Mutational analysis of a nanobody modelled against thiamine monophosphate synthase

Target, thiamine monophosphate synthase from Chlorobiaceae (possibly a single domain): MKHNRKKETPLPRLHLISSGKESSDTSTPLLNQLSLLPGSFPCMVQIREKQLNAKELLNLALKARAIKAPEGTLLLINERADIALAAGLDGVHLPESGCSASKLRPFTPGMIYGYSVHSASALRMAEESGADYLLFGPVFDTPSKRRYGAPQGLEKLGALCRSTSLPVFALGGISPMNARFCMDKGAYGIAGISLFQERSRLAEIIEQLYLHLHP

Starting binder, a 124-residue nanobody: EVQLVESGGGLVRAGGSLRLSCAASLRTSSSRYYSMGWFRQDPGKEREFVAAIAGRFDYISYPDSVKGRFTISKDNARNAVYLQMNNLKPEDTAVYYCAVARGNLKDPDVVDYWGQGTQVTVSS

Here is the predicted structure of the unmutated complex.
């Protein structure tokens, strides 16, 4: 008989994505970042380290899982559901063309699956593939994306948020100064990569963002 | 294909409470892609968004006019939603409709299925 099964809680509204600068050598920005998360503000943290081979990535995921993170903080990995399972992670984030989460789910019961989406058609595909949340961006201009054209913008974010009941995390060029505009358009939360990389300011930035995220 | 059964309306004095219920006959596990919730309507006016709860993680929305007074909750096993309405005001008098949609319920144009409505009357 099942006792004490916790009701699933809402996803954290901050989604921190790792730097992509991890090395095989050791102590890592990700592990330091995890140890510095403020205790009152649960986050989603995505391990996204495309330069690491499978052995290195699994080792990083195991070390990340061993760190005592704030209550409610979730660990996810980019693409590698096999590593998420092996390391006991909470979920997997998939690209638009990624494997169907509904086909992976029998092998990964209870895992959270997210998708990056950039259009209405991608949104429908992500829903049909079994997404639990979506990332949409870049919303604002960023140095790393200027060569690929204009950002998606707040109006496209709003249109996406209106057309789905899935939580949408806004990504790209977001700061404490502009996060509220994303929330006003219906975003569930905020995601970032470089936003969370200055360790001396990590707790301050998270706290400032939470002023806009908490209803 | 989806049928909505509402209950719990009635007459109450200002400051009182009511609890509305709505059961939905959703067919599949695809319910994680749907919002369930409530709208209300005064005669001669458009339906107004009141509350929504969505998906496997119970994502909740309210307009400012009811925030803090109304609470939506969901029973996933029964595909039912409930609206606890506290500190009711005469301005809350309306027909309340259960709604189901794939999109964000804040926009009534995305509602896929409506209930028949239940009257809530708040007397001064």
């Amino acid at each position: 008989m099942k006792h004490n099964r916790k009701k699933e809680t809402p996803l954290p509204r901050l989604h921190l994505i790792s730097s992509g600068k991890e090395s095989s050598d050791t102590s890592t920005p990700l592990l330091n970042q995890l140890s510095l998360l403020p205790g009152s503000f649960p986050c989603m943290v995505q391990i996204r380290e495309k330069q690491l081979n499978a052995k290195e990535l699994l080792n990083l995921a195991l070390k990340a899982r061993a760190i005592k993170a704030p209550e409610g903080t979730l660990l996810l990995i980019n693409e590698r559901a096999d590593i998420a399972l092996a390391a006991g992670l909470d979920g997997v984030h998939l690209p638009e063309s990624g494997c169907s989460a509904s086909k992976l789910r029998p092998f990964t019961p209870g895992m959270i699956y997210g998708y990056s989406v950039h259009s209405a058609s991608a949104l429908r595909m992500a829903e049909e593939s079994g997404a639990d949340y979506l990332l949409f961006g870049p919303v604002f201009d960023t140095p790393s994306k200027r060569r690929y054209g204009a950002p998606q913008g707040l109006e496209k974010l709003g249109a996406l948020c209106r057309s789905t009941s899935l939580p949408v995390f806004a990504l790209g060029g977001i700061s404490p100064m502009n996060a509220r505009f994303c929330m006003d358009k219906g975003a569930y939360g905020i995601a970032g990569i470089s936003l969370f990389q200055e360790r001396s300011r990590l707790a301050e930035i998270i706290e400032q963002l939470y002023l806009h995220l908490h209803p | 294909e989806v049928q909505l059964v509402e209950s719990g309306g009635g007459l109450v004095r200002a400051g009182g409470s009511l609890r509305l219920s709505c059961a939905a006959s959703l067919r599949t596990s695809s319910s994680r892609y749907y919002s369930m919730g409530w709208f209300r309507q005064d005669p001669g006016k458009e339906r107004e968004f009141v509350a929504a709860i969505a998906g496997r993680f119970d994502y909740i929305s309210y307009p400012d006019s009811v925030k803090g007074r109304f609470t939506i909750s969901k029973d996933n096993a029964r595909n039912a939603v409930y609206l606890q309405m506290n500190n009711l005001k005469p301005e809350d008098t309306a027909v309340y409709y259960c709604a189901v949609a794939r999109g964000n319920l804040k926009d009534p144009d995305v509602v896929d299925y409506w209930g028949q409505g239940t009257q809530v009357t708040v007397s001064s």

The site consists mostly of target loops and neighbouring helices. It includes the acidic Glu127 and Asp132, a stretch from Cys161 to Pro167 with accessible backbone groups, and a largely nonpolar patch around Leu11, Pro167 and Tyr188. The starting binder meets it with all three complementarity-determining regions (CDRs). Residues are numbered sequentially along each chain, not by an antibody scheme.

All structures and outcomes here are computed predictions, and binding has not been measured. Each step mutates the binder and is compared with the baseline, the best design up to that point.

Step 1. With p.Asn104Lys in CDR3, the modelled interface improves. Asn104 packs against target Arg162 and shares a backbone-to-backbone hydrogen bond with it. Lysine gives up the packing but keeps that bond, and adds hydrogen bonds to the backbone of target Cys161 and Thr164. Its long, amine-tipped side chain plausibly suits the carbonyls at this helix end. The mutation enters the baseline.

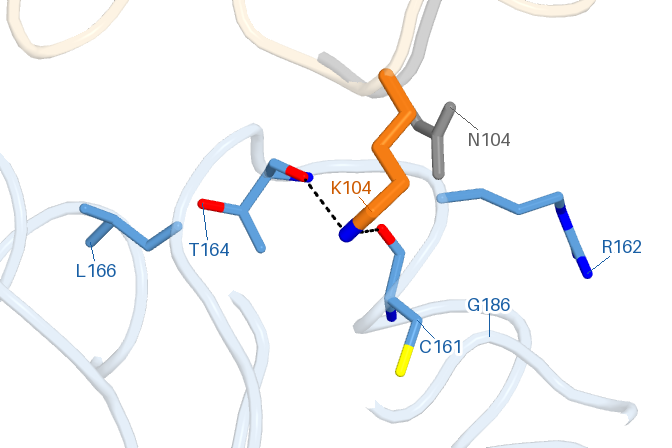
Binder p.Asn104Lys, with the old side chain in gray, the new in orange, and target residues including Cys161, Arg162 and Thr164 in blue. The close-ups each come from a single predicted structure, whose polar contacts are dashed; the text counts only contacts that most of the models share.

Step 2. The neighbouring CDR3 mutation p.Gly103Ala also ranks higher. Glycine only grazes target residues Arg162 to Ser165, whereas alanine packs against Ser163. Binder Lys104 loses its backbone bond to target Arg162 but gains packing on Ser165. The added methyl group may fill a small gap and restrain the loop, and it is carried forward.

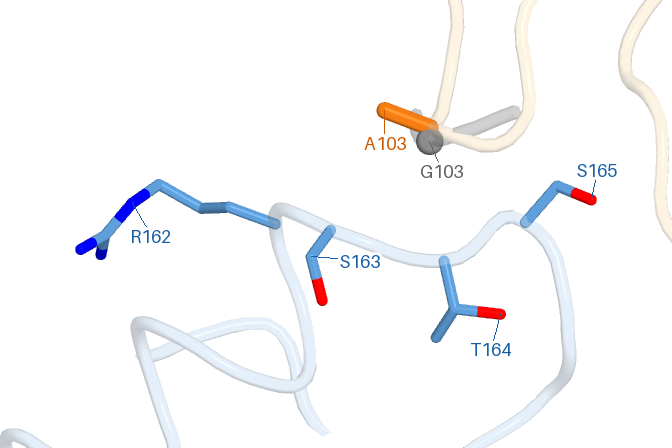
Binder p.Gly103Ala beside target Arg162, Ser163, Thr164 and Ser165.

Step 3. The CDR3 variant p.Arg102Lys comes out behind in the prediction. Arg102 forms salt bridges with target Glu127 and Glu128 and packs on Arg124, despite their like charges. Lysine retains only the backbone bond to target Ser165. Positive charge alone thus seems insufficient, perhaps because arginine's broad guanidinium group engages the carboxylates more readily. Arg102 stays.

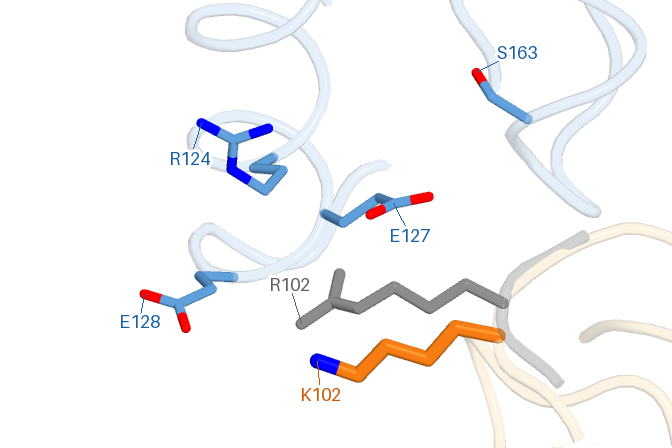
Binder p.Arg102Lys near target Arg124, Glu127 and Glu128.

Step 4. Reverting the first mutation with p.Lys104Asn underperforms in silico. Asparagine packs on target Arg162 and pairs its backbone with those of Arg162 and Thr164, but lacks lysine's hydrogen bond to Cys161 and packing on Ser165. In this background the longer side chain appears the better fit, and it is kept.

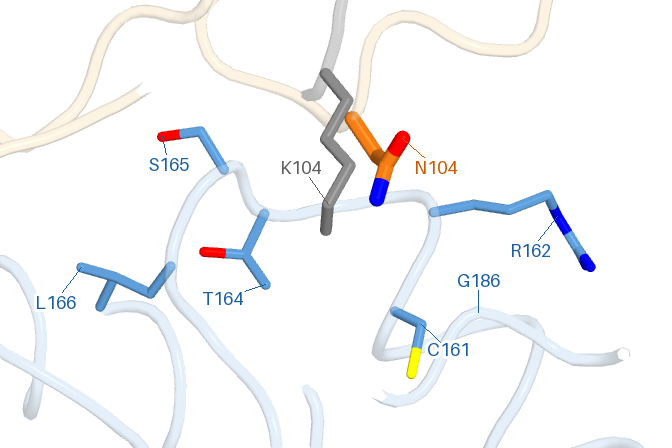
Binder p.Lys104Asn alongside target residues Cys161 to Leu166.

Step 5. In CDR2, p.Tyr59His ranks lower. Tyrosine packs against target Pro10, Pro167 and Tyr188, while histidine reaches only the last two. A polar imidazole ring may be a poorer partner for this largely nonpolar surface. The baseline is unchanged.

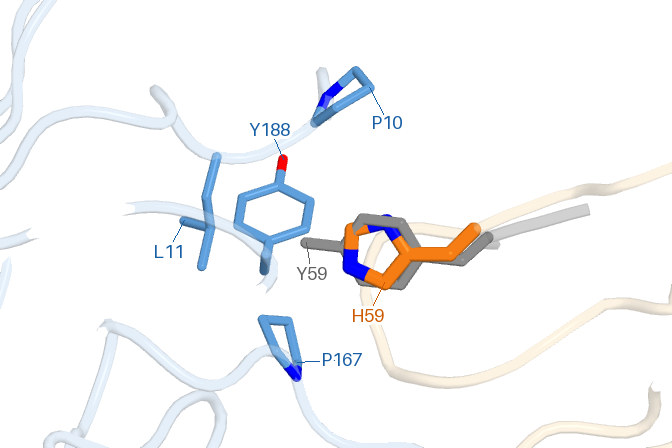
Binder p.Tyr59His with target Pro10, Leu11, Pro167 and Tyr188.

Step 6. When p.Arg32Gln in CDR1 is combined with p.Arg56Thr in CDR2, the modelled interface deteriorates sharply. In the baseline both arginines form salt bridges with target Asp132, and Arg56 also pairs with target Glu8 and hydrogen-bonds to the backbone of Gly110 and Met111. The variant cannot be placed reliably on the target, so its contacts are unknown. Neutral replacements would remove the salt bridges, which probably outweighs any relief of repulsion from nearby target Arg105. Neither mutation can be blamed individually, and both are discarded.

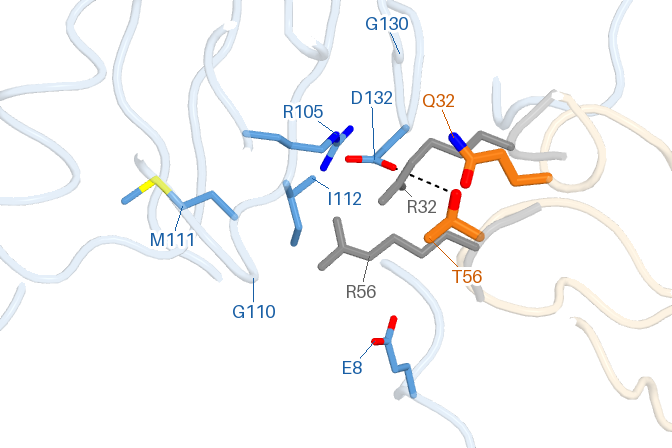
Binder p.Arg32Gln and p.Arg56Thr among target residues including Glu8, Arg105, Gly110, Met111 and Asp132.

Step 7. The pair p.Tyr33Leu in CDR1 and p.Tyr59Ile in CDR2 comes out ahead in the prediction. Leu33 preserves tyrosine's packing on target Glu127 and Leu166 and its backbone hydrogen bond to Ser165, while losing contact with Glu128. Ile59 packs on target Pro167 and Tyr188 but not Pro10, and binder Arg56 gains packing on target Ile112.

Compact aliphatic side chains may let the loops seat more snugly, although the two contributions cannot be separated. Since Ile59 touches the same residues as His59 did, losing Pro10 may not be what penalized histidine. Both mutations join the baseline.

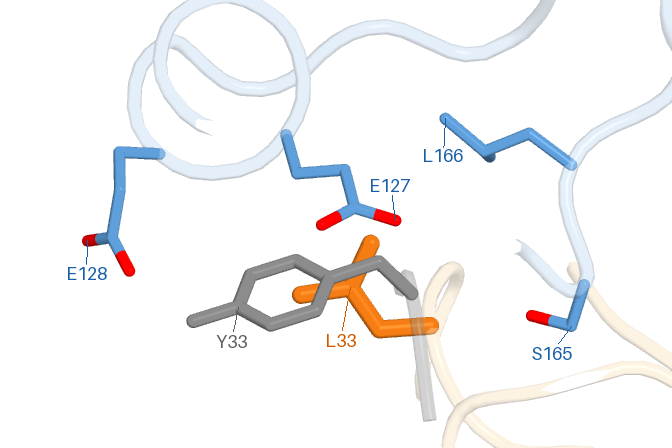
Binder p.Tyr33Leu with target Glu127, Glu128, Ser165 and Leu166.

Step 8. The CDR1 mutation p.Ser35Asn ranks far lower. Serine and asparagine both make only marginal contact with target Ser165, and binder residues 102 and 104 even gain backbone hydrogen bonds to the target. The contacts do not explain the drop, though the larger side chain might disturb the binder's own loop packing. Ser35 is retained.

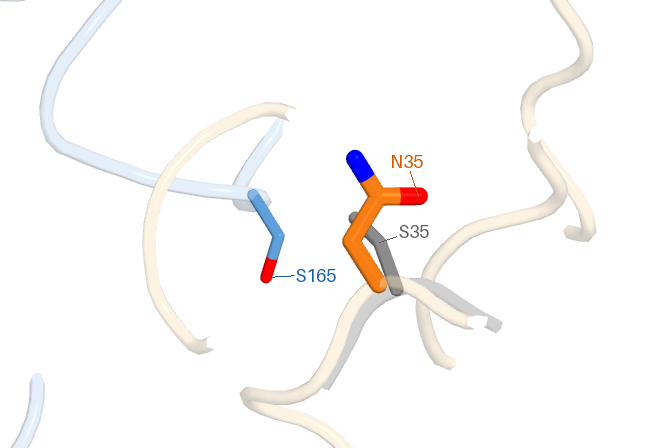
Binder p.Ser35Asn near target Ser165.

Step 9. With p.Ala54Asn in CDR2, the design underperforms in silico by a wide margin. Alanine only brushes target Ser165, and the asparagine variant yields no dependable binding pose. One possible reading is that there is too little room here for a larger, polar group. Ala54 remains.

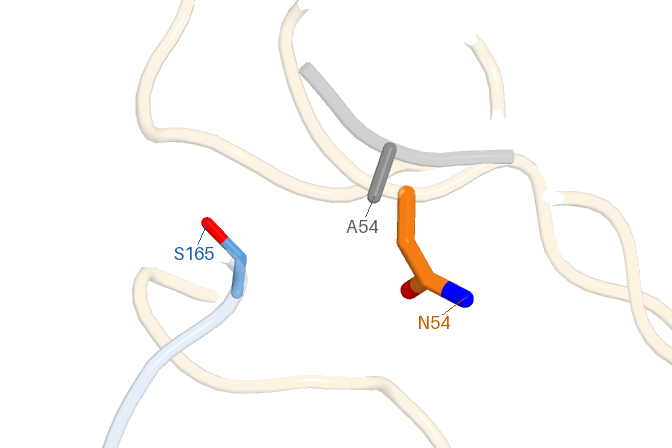
Binder p.Ala54Asn near target Ser165.

Step 10. The modelled interface deteriorates with p.Asp58Pro in CDR2. Aspartate has no consistent target contact, and proline only skims target Thr9 and Pro10. Elsewhere, binder Arg32 loses its salt bridge to target Asp132 and binder Arg56 loses its packing on Ile112. Proline's constrained backbone may reshape the loop and displace nearby side chains. The mutation is dropped.

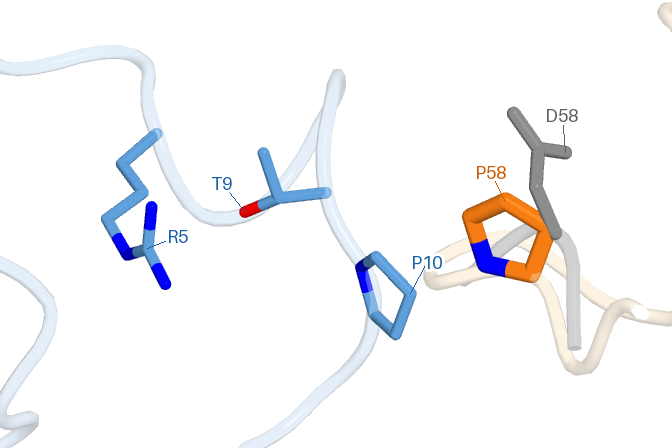
Binder p.Asp58Pro with target Arg5, Thr9 and Pro10.

Step 11. Applied to the current baseline, p.Lys104Asn ranks about level. Lysine's hydrogen bonds to the backbone of target Cys161, Thr164 and Leu166 give way to backbone pairing with Arg162 and Thr164, plus packing on Arg162. The contrast with step 4 suggests that lysine's advantage depends on the rest of the interface. Binder Arg32 again loses its salt bridge to target Asp132, this time without a net penalty. Lys104 stays.

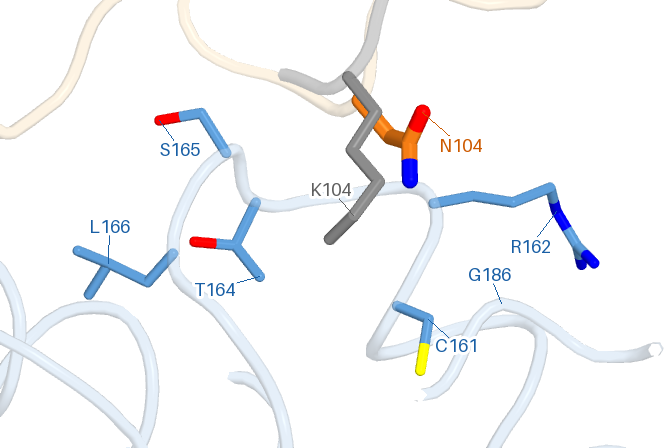
Binder p.Lys104Asn with target residues including Cys161, Arg162, Thr164 and Leu166.

Step 12. In CDR1, p.Arg32Pro comes out behind. Arginine packs on target Gly130 and Asp132 and forms a salt bridge with the latter, whereas proline offers only a backbone hydrogen bond to Ser165. Given step 11, the cost may reflect lost packing or an altered loop shape as much as lost charge. Arg32 is kept.

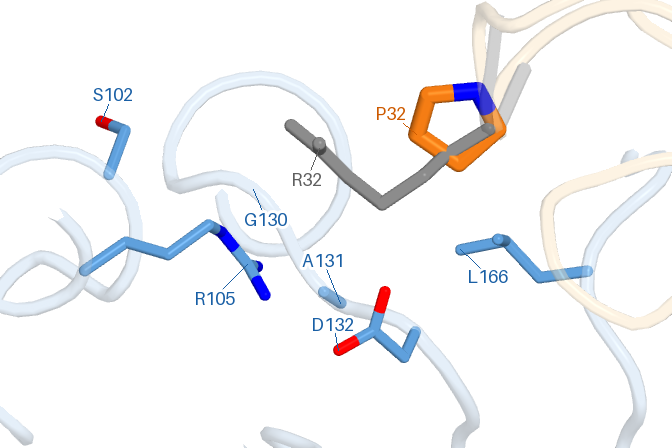
Binder p.Arg32Pro near target residues including Arg105, Gly130 and Asp132.

Step 13. The CDR2 mutation p.Ile59Val leaves the ranking essentially unchanged. Valine, one carbon smaller, still packs on target Tyr188 but no longer on Pro167. A branched nonpolar group against Tyr188 appears sufficient in this background. With nothing gained, the baseline keeps Ile59.

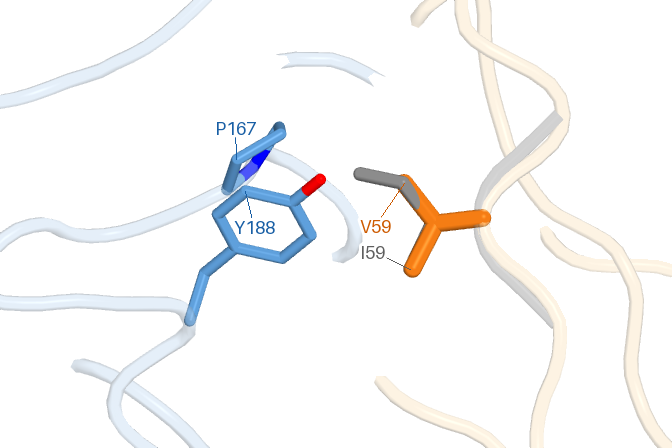
Binder p.Ile59Val with target Pro167 and Tyr188.

Step 14. Together, p.Ser30Arg in CDR1 and p.Ile60Thr in CDR2 perform on a par with the baseline in silico. Neither position contacts the target consistently, before or after mutation, which probably accounts for the tolerance. Neither change is adopted.

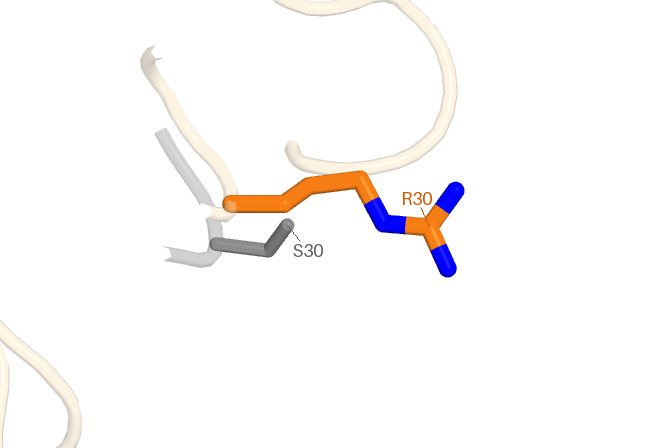
Binder p.Ser30Arg, with no target residue close enough to be drawn.

Step 15. The CDR3 variant p.Arg102Tyr ranks lower. Tyrosine cannot reproduce arginine's salt bridge with target Glu127 and makes only a backbone-to-backbone hydrogen bond with Ser165. Lysine lost the same bridge in step 3, which supports the inference that this pairing matters. Arg102 is retained.

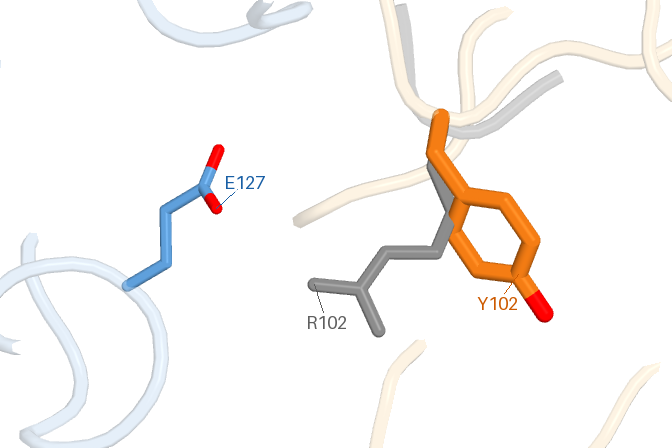
Binder p.Arg102Tyr beside target Glu127.

The best design overall is the baseline established in step 7, carrying p.Tyr33Leu, p.Tyr59Ile, p.Gly103Ala and p.Asn104Lys. It ranks far higher than the starting nanobody, and its interface is predicted with confidence.

Final sequence: EVQLVESGGGLVRAGGSLRLSCAASLRTSSSRLYSMGWFRQDPGKEREFVAAIAGRFDIISYPDSVKGRFTISKDNARNAVYLQMNNLKPEDTAVYYCAVARAKLKDPDVVDYWGQGTQVTVSS

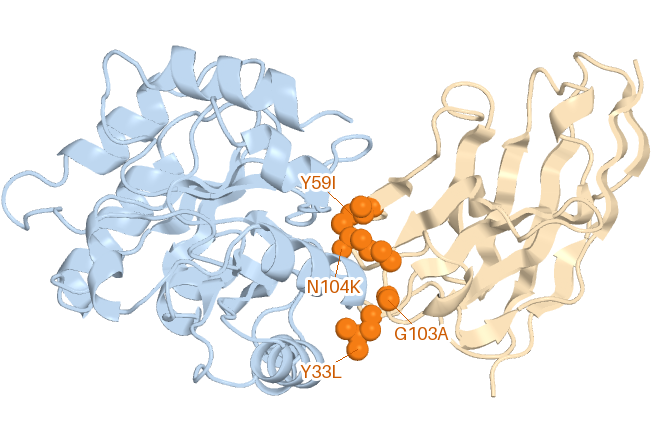
The whole final complex, with the target in pale blue, the binder in pale orange and the side chains that differ from the start as orange spheres.

Against this target, the predictions favor arginines facing the acidic residues: binder Arg102 at target Glu127, and binder Arg32 and Arg56 at target Asp132, although Arg56 is never tested alone. Along the target's Cys161 to Leu166 stretch, they favor alanine over glycine at binder position 103 and a hydrogen-bonding residue at 104, where lysine matches or exceeds asparagine.

Nonpolar packing completes the modelled interface. Binder Leu33 lies against target Glu127 and Leu166, and isoleucine or valine at binder position 59 meets target Tyr188. Binder Phe57, never varied, covers target Leu11, Ile112, Asp132 and Pro167. The changes to avoid in the binder, according to the predictions, are lysine or tyrosine at 102, histidine at 59, proline at 32 or 58 and, above all, joint removal of Arg32 and Arg56 or asparagine in place of the small Ser35 or Ala54.